Mutations at the interface between a nanobody and GlmU

The target was the bifunctional UDP-N-acetylglucosamine diphosphorylase/glucosamine-1-phosphate N-acetyltransferase GlmU from Actinomycetota.

Target sequence: MNDRWQLALAERELRARINKQWLANGVTMVDPRQTFIDVTVQIGKDVTLLPGTILQGATVIGDNCEIGPNTRLIDTVVGSGSHVESTVARTSTIGKNAHVGPFANLEPRSSVADNAITSSFYDGQQ

Starting nanobody, numbered sequentially along the chain: EVQLVESGGGLVQPGGSLRLSCAASGFTFSDSTMSWVRQAPGKGLEWIGTIGFNGVTAYNPSLKSLVTISRDNSKNTLYLQMNSLRAEDTATYYCAAVVIYSDSSGFDARRYWGQGTTVTVSS

Backbone model:
């Protein structure tokens, strides 16, 4: 049995089920095949996920956020109304109505304040 | 006042096992998503894994075979079981909580951190 092939098929099926549930709950996905959401993630209302978005761990996306494209959030809280573009964030907090990226890196325990607008290539550190 | 207090750290021999606990207070534990993270000396924080309020888990793929996360909502306690410990697992281990608060403006989520407990794997 080819464990890697069978695992990939199982992951594809799980992704489809998770994404279908979020779509039914009012999340917009531009391309569900390129949207990856762990079962532990929570997402608010009227959120838009752009292609290449990866949401992992205890990540929480507040209402009315736009996340992506090409954005990976691990254990990261994003306040309502925020836009996070082409960003890697780990164990960090993004406030409400913030604009993060493109090409931002948020190191663990860092934060972006409410209403902040980051520069390109922003490097957030604790 | 929210508090997360880790315990169970200490010195352990290579190959050994250890169970860490995180006692939580000051919020509704059964509504929280809980994570373990660690920081080896001189390194950045590394996410270990996450357990949702309903008991589903997600793990860092590189650690998945070595760790098990569980929770006991009746005791407001999060657990990390670690097996086959190696010197590279020496770190300070932190628990973290994400608590969701709903209000008229939508989701509001707060992140809380514990103080950490130190695990040393050494002969």
């Amino acid at each position: 049995m080819n464990d890697r092939w069978q695992l990939a098929l199982a992951e594809r099926e799980l992704r489809a089920r998770i994404n279908k549930q979020w779509l039914a709950n009012g999340v917009t996905m531009v391309d569900p095949r390129q949207t990856f959401i762990d079962v532990t993630v929570q997402i608010g209302k009227d959120v838009t996920l752009l292609p290449g978005t990866i949401l992992q761990g205890a990540t929480v996306i507040g209402d009315n956020c736009e996340i992506g494209p090409n954005t990976r959030l691990i254990d990261t809280v994003v306040g309502s109304g925020s836009h996070v573009e082409s960003t890697v964030a780990r164990t960090s907090t993004i406030g409400k109505n913030a604009h993060v990226g493109p090409f931002a890196n948020l190191e663990p325990r860092s934060s972006v304040a409410d209403n902040a607008i980051t520069s390109s290539f922003y490097d957030g550190q604790q | 006042e929210v508090q997360l207090v880790e315990s169970g750290g200490g010195l352990v021999q290579p190959g050994g096992s250890l169970r860490l606990s995180c006692a939580a207070s000051g919020f509704t534990f059964s509504d929280s998503t809980m994570s373990w993270v660690r920081q080896a000396p001189g390194k950045g924080l590394e996410w270990i894994g996450t357990i949702g309020f309903n008991g589903v888990t997600a793990y860092n793929p590189s650690l998945k075979s070595l760790v098990t996360i569980s929770r006991d909502n009746s005791k407001n306690t999060l657990y990390l079981q670690m097996n086959s410990l190696r010197a590279e697992d020496t770190a300070t281990y932190y628990c973290a909580a994400v608590v969701i608060y709903s209000d008229s403006s939508g989701f509001d989520a707060r992140r809380y951190w514990g103080q950490g407990t130190t695990v040393t794997v050494s002969s």

All structures and effects on binding described here were computed rather than measured.

The first mutant changed V to G at position 56, in CDR2, where the valine had rested against target V39. Predicted affinity was much higher, and this became the parent sequence. The glycine only grazed target V39 and T40, and binder T50 lost its hydrogen bond to the target's A58 backbone. These contacts did not explain the gain, although glycine may have relieved crowding or backbone strain.

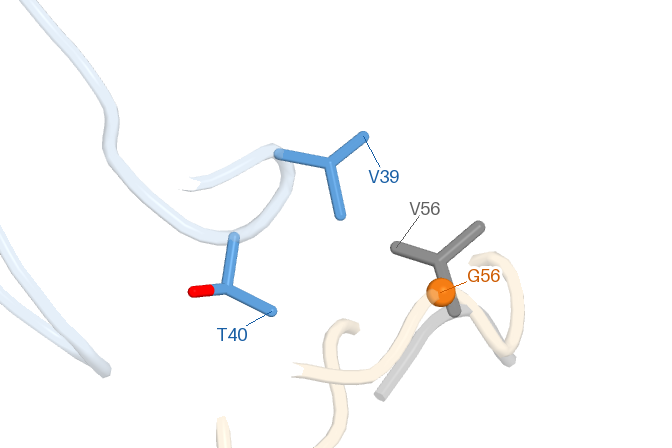
V to G at position 56 near target V39 and T40, with the old side chain in gray, the new residue in orange and target residues in blue. Only one of the repeated predictions is pictured each time, with dashes for its possible hydrogen bonds; only those that persist from model to model count as bonds in the text.

In CDR3, V to M at position 98 replaced a valine that touched target A58. Computed binding went up, and the mutation was kept. The methionine reached target V60 and V77 as well as A58, suggesting that its longer, flexible side chain covered this hydrophobic patch more fully.

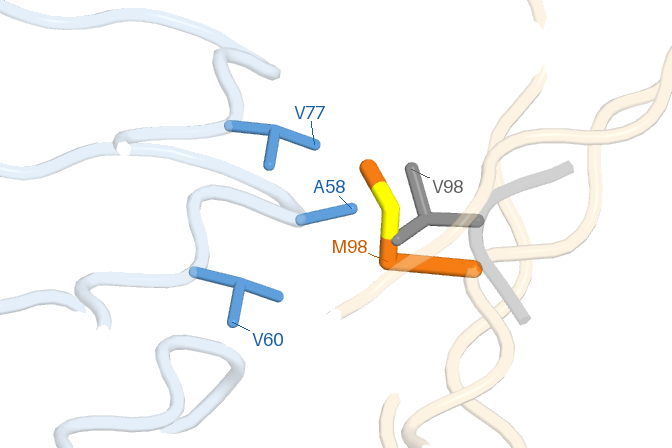
V to M at position 98, with target A58, V60 and V77.

The next mutant combined F to Y at position 53, in CDR2, with I to Y at position 100, in CDR3. The phenylalanine had brushed target Q42, while the isoleucine lay against Q42 and V60. The modelled interface improved, and both mutations entered the parent sequence. Each tyrosine kept its predecessor's contacts. Elsewhere, binder D103 gained a salt bridge to target K96, binder S105 met K96 and formed a backbone hydrogen bond to target S80, and binder A109 left target V77. CDR3 may have settled differently, but neither mutation could be credited alone.

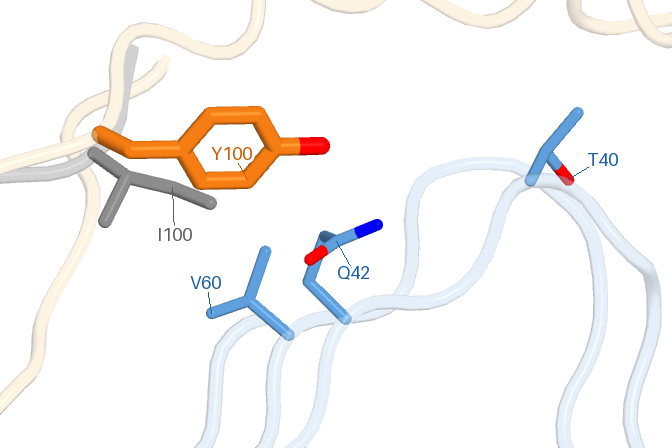
I to Y at position 100, with target T40, Q42 and V60.

T to Q at position 50, in CDR2, was paired with G to Q at position 106, in CDR3. The threonine had nestled against target T40, G57 and A58, hydrogen bonding to D75 and the A58 backbone; the glycine had skimmed target D63 and S80. The calculation strongly disfavored the pair and gave no reliable binding geometry. Either glutamine might have been too large for its site.

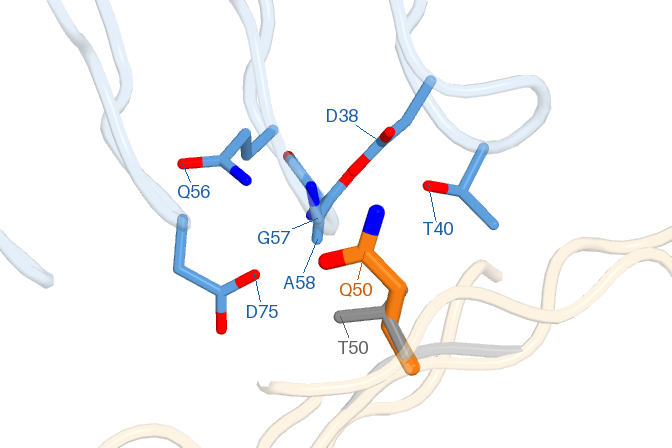
T to Q at position 50, overlaid on the parent pose near target T40, G57, A58 and D75.

Y to W at position 100 enlarged the ring that lay against target Q42 and V60. Predicted affinity was much lower, so the tyrosine stayed. The tryptophan kept Q42 but lost V60. Although binder A109 regained target V77, hydrogen bonds from binder W47 to target D75 and from binder T50 to the target's A58 backbone disappeared, as did the salt bridge to target K96. The bulkier ring probably shifted the nanobody's seating.

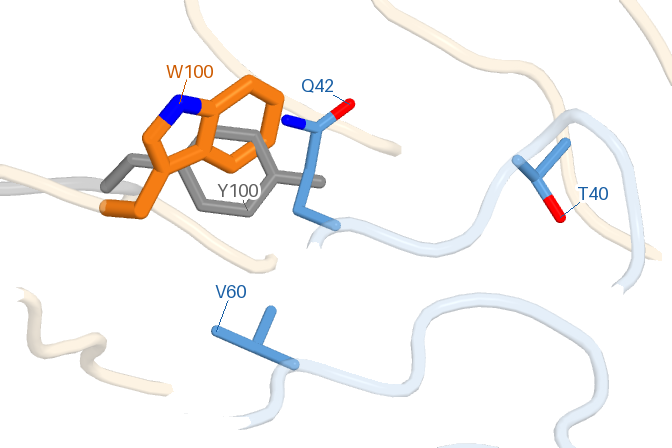
Y to W at position 100, with target T40, Q42 and V60.

T to Y at position 50 exchanged the threonine that hydrogen bonded to target A58 and D75 for an aromatic residue. Computed binding went down sharply, and the mutation was dropped. No dependable complex emerged. Tyrosine also carries a hydroxyl, but its ring probably could not fit so close to the target's backbone.

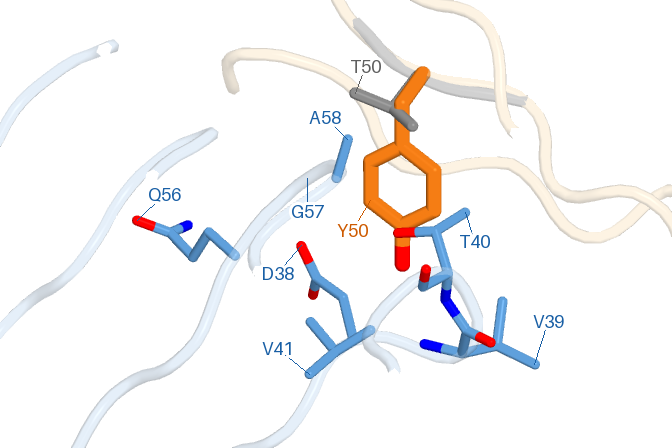
T to Y at position 50, overlaid on the parent pose near target D38, T40, G57 and A58.

Another mutant joined S to Y at position 105 with R to S at position 111, both in CDR3. The original serine had hydrogen bonded to target K96 and, through the backbone, S80. The arginine had lain along target T91, hydrogen bonding to T93 and the backbones of D75 and S92. Together the mutations were expected to reduce affinity greatly, and neither was retained. The nanobody's placement became uncertain. Loss of the arginine's polar network was a plausible cause, but the tyrosine could also have been responsible.

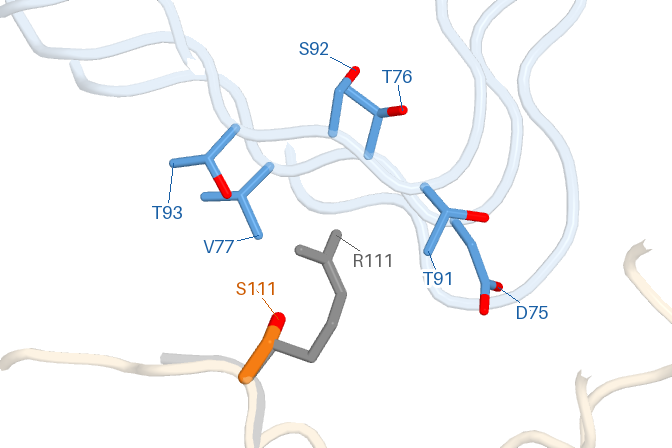
R to S at position 111, overlaid on the parent pose near target D75, T91, S92 and T93.

G to R at position 106 put a long, charged side chain where glycine had lightly touched target D63 and S80. The modelled interface deteriorated severely, and the glycine was kept. With no trustworthy pose, there was no evidence of a salt bridge to D63. This part of the loop may have needed glycine's small size or backbone freedom, which would also fit the earlier mutant with glutamine here.

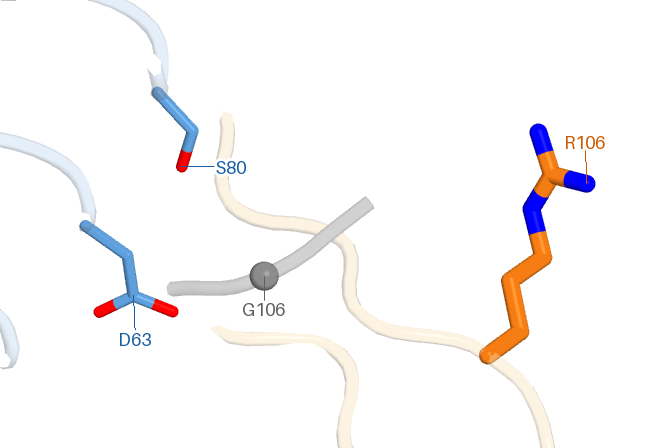
G to R at position 106, overlaid on the parent pose near target D63 and S80.

S to Y at position 105 was then combined with A to V at position 109, also in CDR3. The serine had engaged target S80 and K96, and the alanine had sat against target V60. Predicted affinity was far lower, leaving the parent sequence unchanged. The complex could not be modelled with confidence. Both mutants with tyrosine at 105 had fared badly, casting suspicion on it, but crowding by the branched valine remained possible.

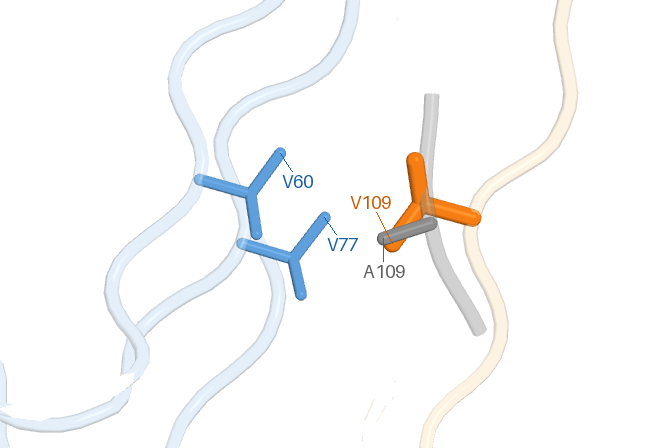
A to V at position 109, overlaid on the parent pose near target V60 and V77.

G to H at position 56 restored a side chain where glycine had scarcely reached target V39 and T40. The calculation heavily disfavored it, and glycine remained. The histidine leaned on V39, as valine once had, while binder T50, D103 and S105 lost polar links to target A58, K96 and S80, respectively. Since glycine outperformed both larger residues, bulk here probably hindered the fit of the wider interface.

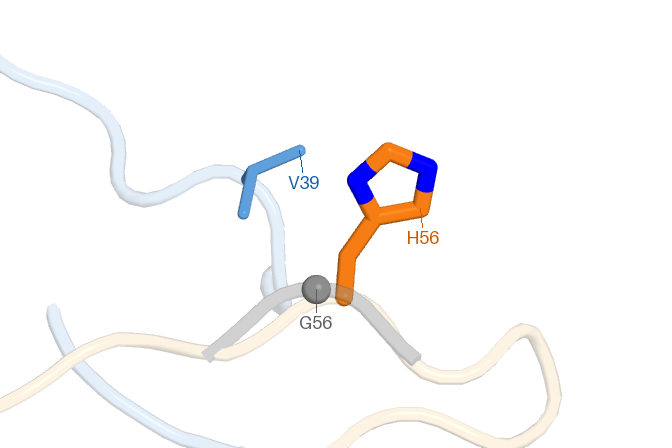
G to H at position 56, with target V39.

Y to M at position 100 substituted a flexible chain for the ring contacting target Q42 and V60. Computed binding went down, and the mutant was set aside. The methionine held V60 but not Q42. Binder A109 regained target V77, while the salt bridge from binder framework residue K64 to target E11 was lost. Hydrophobic contact alone seemed insufficient beside the polar Q42.

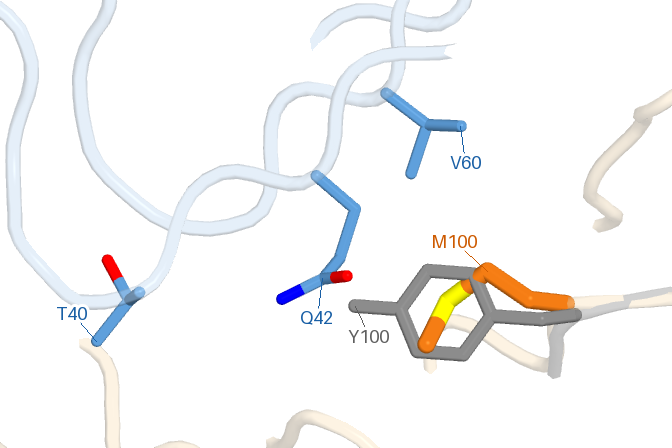
Y to M at position 100, with target T40, Q42 and V60.

Y to P at position 53 removed a CDR2 ring that made only glancing contact with target Q42. Predicted affinity was essentially unchanged, and the parent sequence stood. The proline had no persistent contact with the target, suggesting that the tyrosine had contributed little directly.

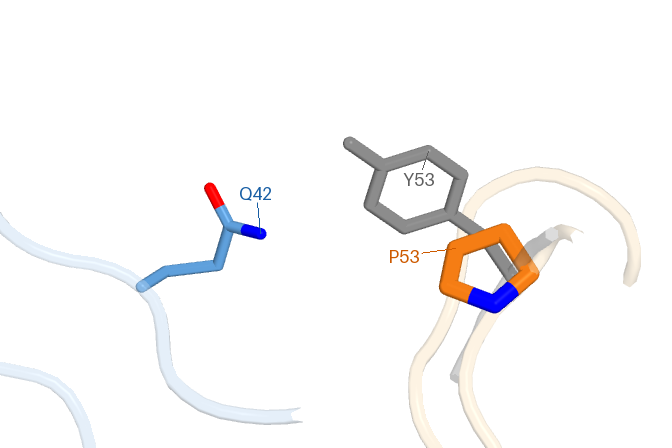
Y to P at position 53, with target Q42.

Y to S at position 100 placed a small polar residue where the ring had covered target Q42 and V60. Computed binding stayed about level, and tyrosine was retained. The serine and binder T33 both formed hydrogen bonds to Q42, and binder A109 regained target V77, but binder D103 and S105 lost their respective links to target K96 and S80. The gains apparently offset the losses, so an aromatic ring seemed dispensable here.

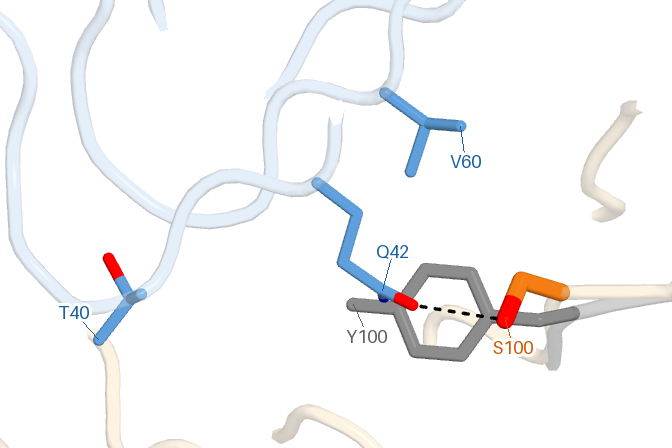
Y to S at position 100, with target T40, Q42 and V60.

In CDR1, S to N at position 35 altered a residue that hydrogen bonded to target D75. The mutation was expected to reduce affinity substantially and was not adopted. No well-defined binding mode was found. Asparagine can also donate hydrogen bonds, but its larger amide may not have fitted where binder W47 and T50 converged on the same aspartate.

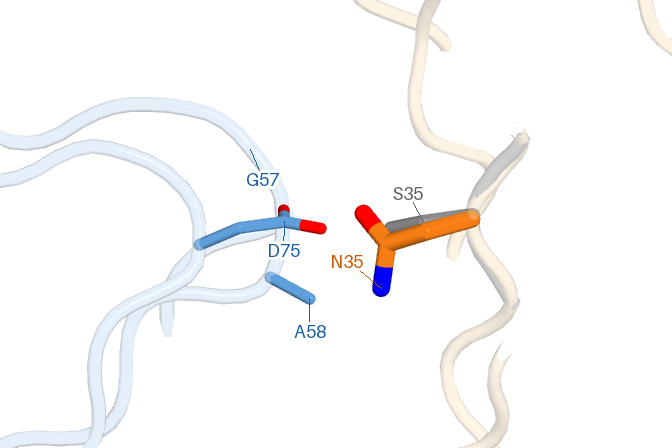
S to N at position 35, overlaid on the parent pose near target G57, A58 and D75.

T to Y at position 33, in CDR1, came together with A to I at position 109, in CDR3. The threonine had touched target A58, and the alanine target V60. The modelled interface deteriorated greatly, and both mutations were discarded. The pose was too uncertain to assign contacts. Either enlargement could have crowded the hydrophobic patch already occupied by binder M98.

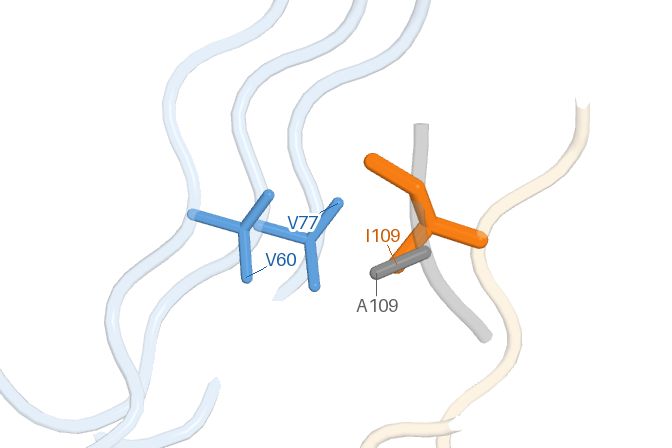
A to I at position 109, overlaid on the parent pose near target V60 and V77.

The best design overall carried V to G at position 56, V to M at position 98, F to Y at position 53 and I to Y at position 100. Its predicted affinity was much higher than that of the starting nanobody, and its interface was modelled with confidence.

Final sequence: EVQLVESGGGLVQPGGSLRLSCAASGFTFSDSTMSWVRQAPGKGLEWIGTIGYNGGTAYNPSLKSLVTISRDNSKNTLYLQMNSLRAEDTATYYCAAMVYYSDSSGFDARRYWGQGTTVTVSS

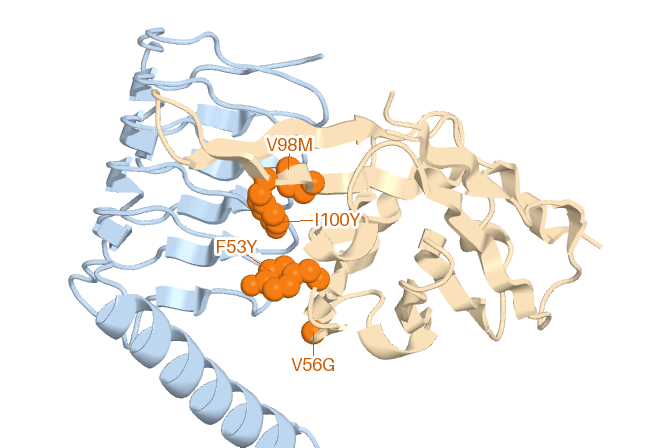
The whole final complex, with the target in pale blue, the binder in pale orange and side chains that differ from the start as orange spheres.

The predictions favored a binder that covered the target's A58, V60 and V77 patch with methionine at position 98 and met target D75 with small hydroxyl residues at positions 35 and 50, alongside W47. At binder position 100, tyrosine or serine engaging target Q42 was preferred to methionine or tryptophan, whereas position 53 tolerated losing its ring. Binder D103, S105 and R111 supplied polar contacts, and F107 and the framework residues L45 and W113 added packing, although none of these was mutated alone.

The calculations also favored glycine at binder positions 56 and 106. Added bulk was the main thing to avoid, most clearly at positions 35, 50, 56 and 106, and possibly at 33, 105 and 109, which were changed only in double mutants.